A lone phenylalanine is the only aromatic residue at the site we are looking at today, a patch formed mainly by a helix and a neighbouring strand. It belongs to the tRNA-specific adenosine deaminase of Vampirovibrio, and facing it is a 93-residue minibinder. Our structures are all computed, so read every effect on binding as a prediction.

Here is the target: MTSQNPHIPFMQAALAVAEQALPQDVPVGAVLIKKGQIICQAHNRREIDHNPIGHAEILCLEMAGNTLKNWRLSSCTLYVTLEPCPMCLSAILQARIDTLVYGASDPVMGACGSAMNLLPSSGGPKVIQSILETESRAMLKTFFKDRR

And here is the starting binder: EEEEEEDEEDEEPLEKILKILRSEKKKGKLRVIVTDLLIIILAGKKVYTFQPEPEHLVLVTDGKRMKLSKKSMKKVEAFIKELKGDGVEIEVQ

This is the structural model for those sequences.
Amino acid sequence: MTSQNPHIPFMQAALAVAEQALPQDVPVGAVLIKKGQIICQAHNRREIDHNPIGHAEILCLEMAGNTLKNWRLSSCTLYVTLEPCPMCLSAILQARIDTLVYGASDPVMGACGSAMNLLPSSGGPKVIQSILETESRAMLKTFFKDRR
Amino acid sequence: EEEEEEDEEDEEPLEKILKILRSEKKKGKLRVIVTDLLIIILAGKKVYTFQPEPEHLVLVTDGKRMKLSKKSMKKVEAFIKELKGDGVEIEVQ
Repeated sequence: MTSQNPHIPFMQAALAVAEQALPQDVPVGAVLIKKGQIICQAHNRREIDHNPIGHAEILCLEMAGNTLKNWRLSSCTLYVTLEPCPMCLSAILQARIDTLVYGASDPVMGACGSAMNLLPSSGGPKVIQSILETESRAMLKTFFKDRR
Repeated sequence: EEEEEEDEEDEEPLEKILKILRSEKKKGKLRVIVTDLLIIILAGKKVYTFQPEPEHLVLVTDGKRMKLSKKSMKKVEAFIKELKGDGVEIEVQ
């Protein structure tokens, strides 16, 4: 079986991890890749850990730095199921992430072009959007529907 | 009640994980996704992500990354086959 989109397996892993945030947290998941190998995975843990900045992206960046013993993650790709908010995009830029791949756009807080665009005009990550977008959006819709 | 593998020195962490997965299987709480690159096992509240590489097996779970022997890949493949025989949902991408 060949994959025509090499990002799909890693986004599948991020989606699987996102599901494990349920029912307490918004189901957002992230995985971080270096040299084609998975380094870490995380999901939102704001409610679970009582951590106001416990987004999947923040947790992945922290774990990757610890695992790789390097704050500079410049050879890494970050997959996340939802477009990063301003907090997480800033962290991604500070970590020097080479490639950012996300699933669903976030019309409320998405900082990569949906609600606002905080990407630098040059020197930022390559951004790839809409990888498994339908699946990512469906999971989020179910979570928020059950809350209203 | 299952026979243990005799490769305890290198594979004890994997065998402990497989025991946990079999326990979740008995509860009906396993779901498996197989892709070209990854074997992703959702087990209750945890995800076990296996990535076969030419000379080793990478396993990532909550807060841990492990580099396991090449033999571990055979054990994981045998486990997936066991799950198919037991009717566990396996999605192939």

At the outset, binder L37 and L38 rest on the target's P9 and that phenylalanine, F10. Binder I40, L42 and V47 follow the helix, while Q51 and R65 hydrogen-bond to the target's backbone around I38. Each round mutates the best binder so far, which we call the reference.

## Round 1

L37F+Q51M+Q93R ranks far worse. The new loop phenylalanine still covers target P9 and F10, and the terminal arginine adds a hydrogen bond to target Q12. But methionine on strand 3 cannot make the glutamine's hydrogen bonds to the backbone of target G36 and I38, a plausible cost.

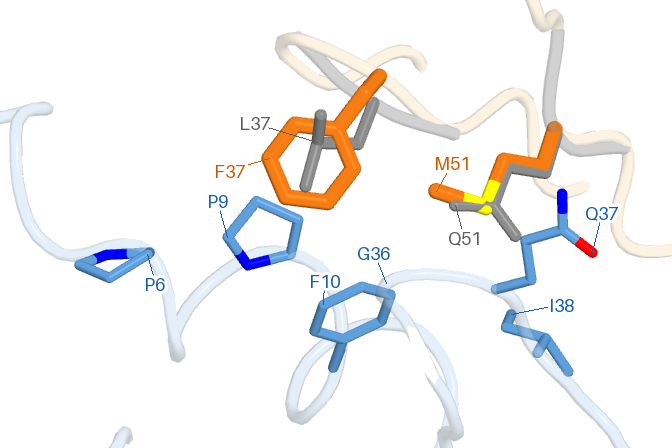
Q51M and L37F near target P9, F10, G36 and I38, with old side chains gray, new ones orange and target residues blue. In every panel, a dashed line is a polar contact in that particular model; only those that persist from model to model count as bonds in the text.

## Round 2

L42I+K46L+V47Y is predicted to be severely damaging. In the reference, binder L42 meets target A16, K46 only grazes target Q20, and V47 fits against target A16, V17 and Q20. Tyrosine may be too large there, but the variant has no reliable pose to inspect.

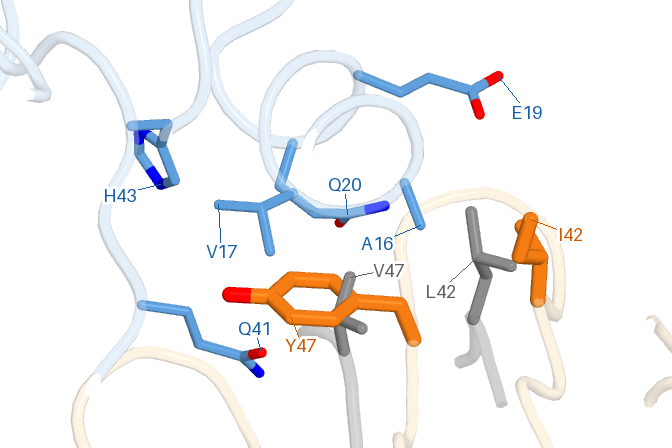
V47Y and L42I beside target A16, V17 and Q20.

## Round 3

With R31S+I33V+I40V, the binder ranks much worse, and its placement becomes uncertain. Serine cannot keep the arginine's salt bridge to target E19, and valine offers less than isoleucine to target Q12 and A13. Either could matter, as could an indirect effect from binder I33, which has no stable target contact.

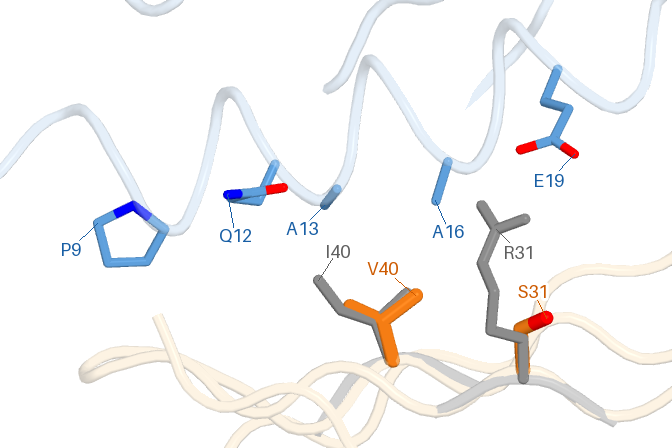
I40V and R31S, laid onto the earlier pose, near target Q12, A13 and E19.

## Round 4

L42Y+E53R+V58I ranks worse. The tyrosine keeps the contact with target A16, the arginine keeps one with target Q37, and the isoleucine now settles against Q37 too. Binder Q93 leaves target Q12, but that hardly explains the decline.

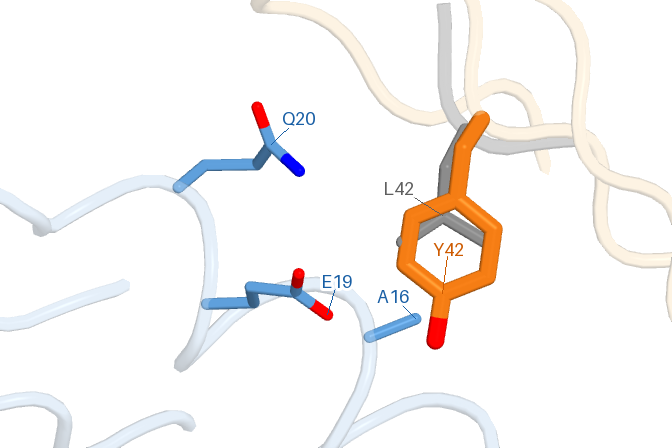
L42Y beside target A16, E19 and Q20.

## Round 5

The prediction for R31K+K45L+D62E is heavy damage, with no dependable pose. Lysine keeps the charge facing target E19, though with less reach than arginine. Leucine gives up the loop lysine's hydrogen bond to the backbone of target L22, and binder D62 only brushes target Q41 to begin with. Weakened polar anchors are a reasonable guess.

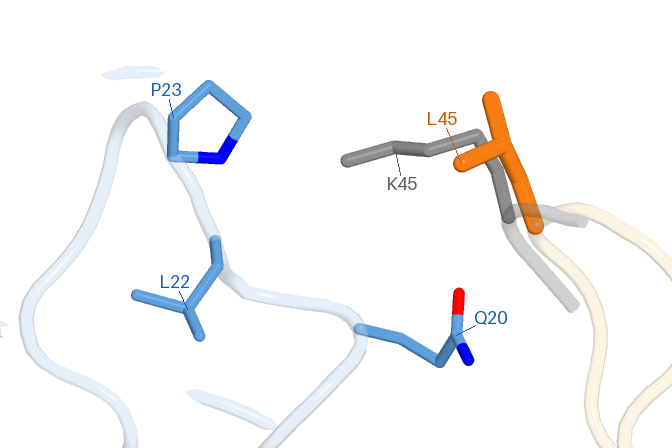
K45L near target Q20, L22 and P23.

## Round 6

L42F+D62F+R65F also ranks far worse. Binder F42 stays on target A16, F62 finds target A42, R45 and M63, and F65 lies on target Q37, I39 and T67. Yet the arginine's hydrogen bonds to target Q37 and I38 vanish, and several contacts along the helix go too. The added nonpolar surface apparently fails to compensate.

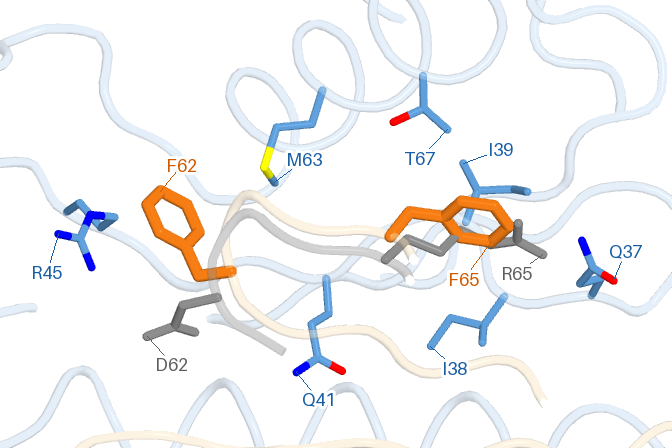
R65F and D62F among target Q37, I39, R45, M63 and T67.

## Round 7

L42I+T49L+I90V is predicted to be advantageous and becomes the reference. On strand 3, threonine touches target I38 and hydrogen-bonds to target Q41. Leucine gives up that bond but contacts both residues and reaches target A13, probably filling the nonpolar space between helix and strand. Binder I42 keeps the contact with target A16, and V90 makes no lasting contact. We cannot credit one mutation alone, though L42I evidently can sit in a better design, despite round 2.

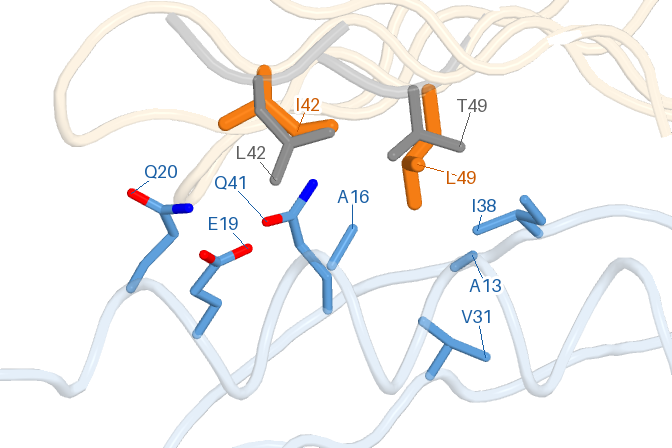
T49L and L42I with target A13, A16, I38 and Q41.

## Round 8

V47A+L49F+Q51W ranks far below the new reference. No trustworthy pose emerges, so we reason from what is replaced. Alanine offers less to target A16 and V17, phenylalanine may crowd target A13 and I38, and tryptophan is unlikely to reproduce the glutamine's backbone bonds.

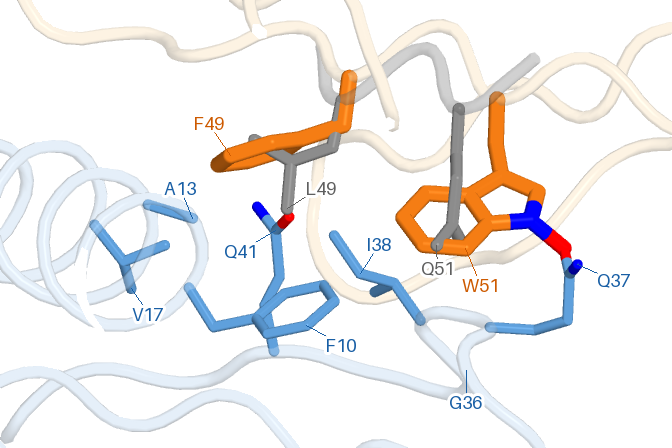
Q51W and L49F near target A13, G36, I38 and Q41.

## Round 9

L37V+L38A+Q51Y is predicted to be highly damaging, again without a settled pose. Both loop leucines shrink, which presumably uncovers target P9 and F10. The glutamine that bonds to target G36 and I38 is removed at the same time.

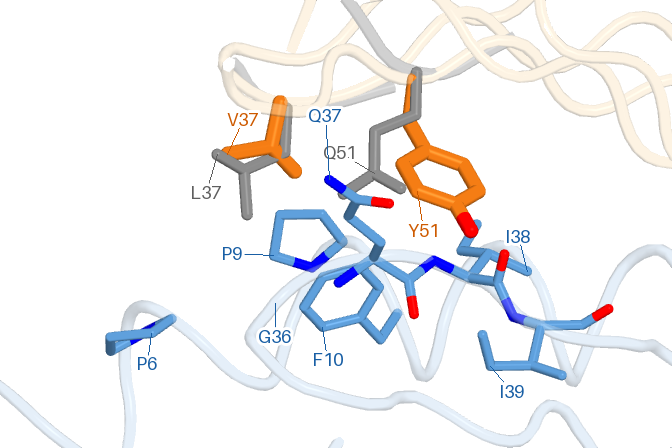
Q51Y and L37V, laid onto the earlier pose, near target P9, F10 and G36.

## Round 10

For I42T+D62E+R65S, the ranking is worse. Threonine only skims target A16, where isoleucine makes firm contact, and the glutamate stays marginal at target Q41. Serine bonds to the backbone of target I39 in place of the arginine's bonds to Q37 and I38. Binder V47 and L49 also lose contacts with target Q41, suggesting a shifted fit.

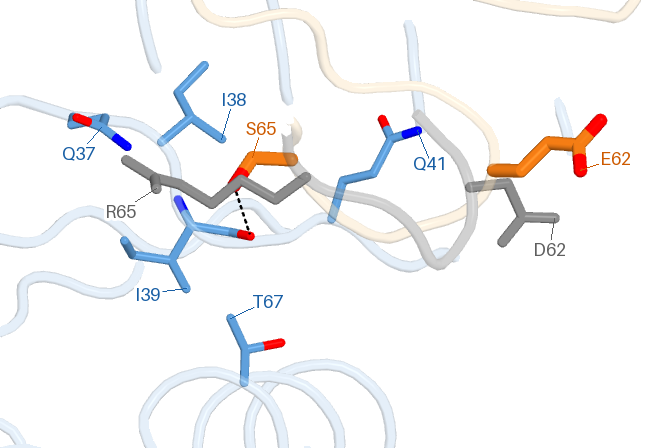
R65S and D62E by target Q37, I38, I39 and Q41.

## Round 11

K45R+E53H+V60I ranks much worse. The loop arginine, like the lysine, hardly engages the target, and histidine keeps the contact with target Q37. On strand 4, isoleucine lacks the valine's contact with target C40 and its backbone bond to Q41. Binder V47 and L49 lose their hold on Q41 too, so perhaps the extra bulk pushes the strands apart.

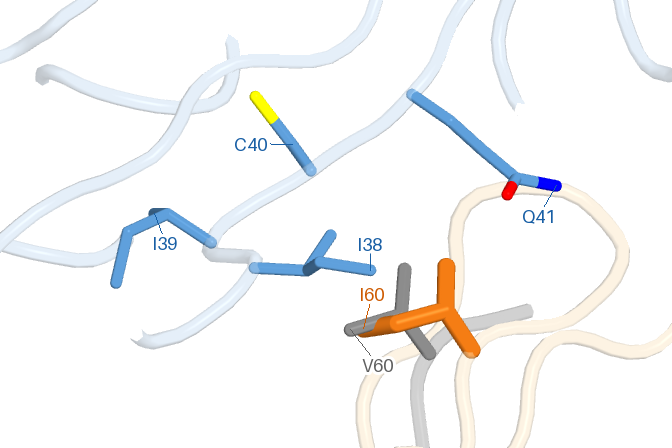
V60I against target I38, I39, C40 and Q41.

## Round 12

Severe damage is predicted for L38F+I40F+R65I, which cannot be placed with confidence. Aromatic rings may not fit where the leucine meets target P9, F10 and I38, or where the isoleucine meets Q12 and A13. The arginine's hydrogen-bonding group is gone as well.

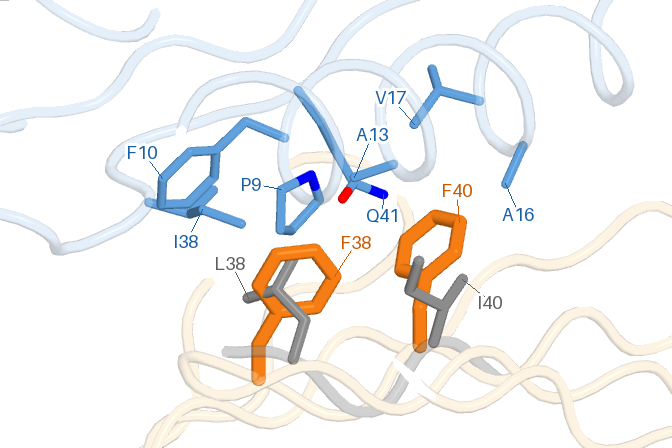
L38F and I40F near target P9, F10, A13 and I38.

## Round 13

H56F+R65V+Q93E ranks worse. Binder position 56 stays at the fringe of target Q37, and the terminal glutamate preserves the hydrogen bond to target Q12. The likeliest cause is the valine, which is short, nonpolar and unable to make the arginine's bonds to target Q37 and I38.

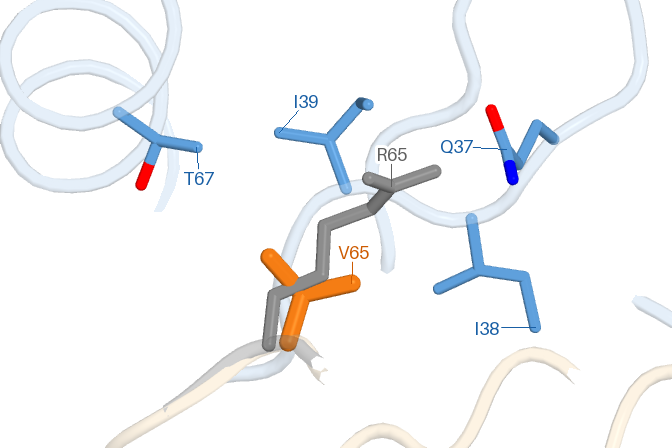
R65V near target Q37, I38, I39 and T67.

## Round 14

L38M+Q51Y+D62F is predicted to be strongly damaging. Methionine keeps target P9 but trades F10 and I38 for Q12. Tyrosine lands on target P9, without the glutamine's backbone bonds, and the new phenylalanine merely brushes the target strand. Binder V60 loses its bond to target Q41, so the whole binder seems to have slipped.

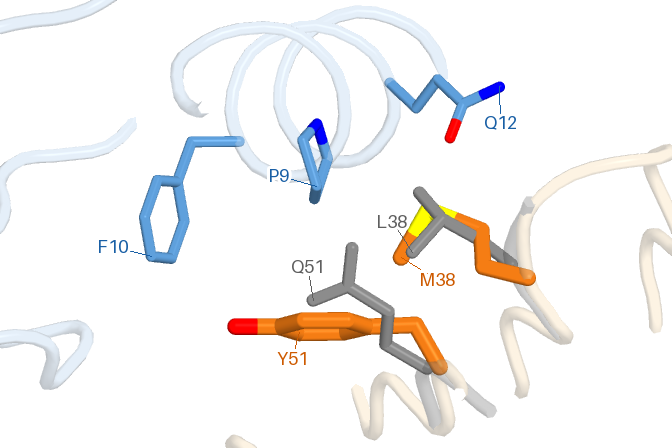
L38M and Q51Y by target P9, F10 and Q12, with the old binder laid onto the new pose.

## Round 15

T61V+D62E+S69P is predicted to be tolerated, ranking about level, and the reference stays. Binder positions 61 and 62 only graze the target around Q41, before and after, and position 69 has no regular contact. These loop positions probably contribute little.

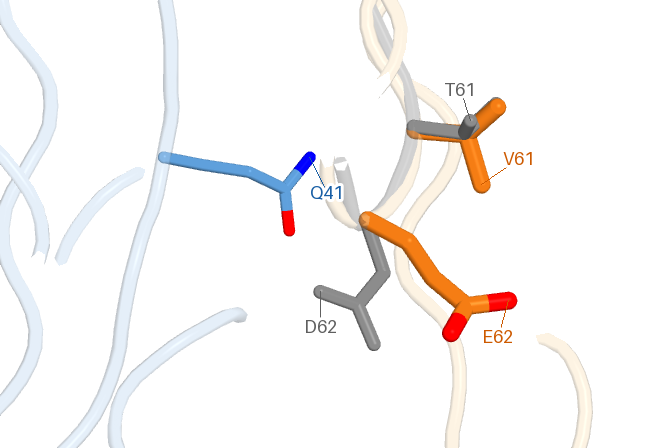
D62E and T61V beside target Q41.

## Round 16

V58I+G63N+Q93N ranks better and is kept. Isoleucine rests on target Q37, which valine scarcely reaches, and binder V60 gains target I39. The loop asparagine loses the glycine's faint contact with target M63, and the terminal one gives up a hydrogen bond to target Q12. Closer packing along the strand may help, but V58I also appears in the worse design of round 4, so the credit stays shared.

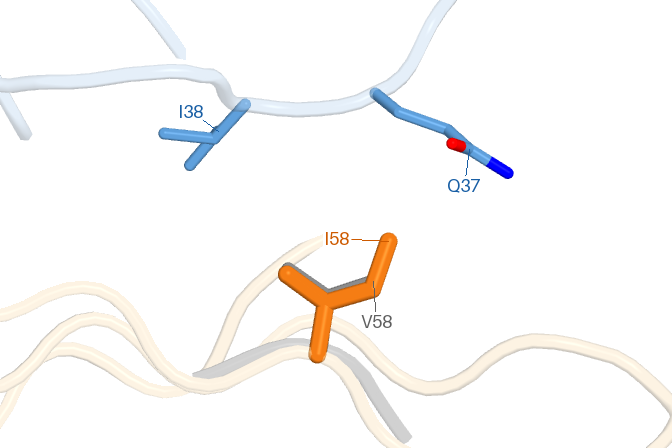
V58I beside target Q37 and I38.

That gives us the best design overall, which carries L42I+T49L+I90V and V58I+G63N+Q93N. It ranks better than the start, with a confidently predicted interface.

Its sequence is: EEEEEEDEEDEEPLEKILKILRSEKKKGKLRVIVTDLLIIIIAGKKVYLFQPEPEHLILVTDNKRMKLSKKSMKKVEAFIKELKGDGVEVEVN

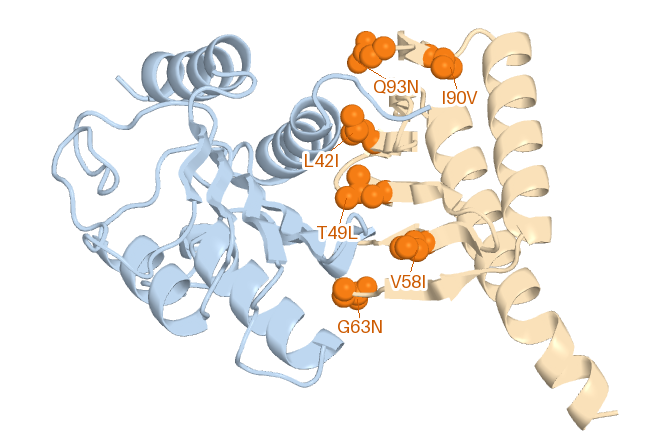
The final complex, with the target pale blue, the binder pale orange and side chains that differ from the start as orange spheres.

So what does this target want? Mutations always come in groups here, so each preference is an inference. The predictions favor medium-sized aliphatic side chains along the helix: binder L37 and L38 over target P9 and F10, binder I40, I42 and V47 along target A13 to V17, and binder L49 between target A13 and I38. Against the target strand, they favor binder V60 and accommodate I58, with the backbones of binder V47 and V60 bonded to target Q41.

They also favor keeping the polar anchors: binder Q51 and R65 on the backbone around target I38, and binder R31 opposite target E19. Every variant that replaces one of these ranks worse. Binder positions 61, 62 and 69 look more forgiving. What the predictions discourage is putting aromatic rings into the closely packed positions, shrinking the loop leucines, and trading those anchors for nonpolar bulk.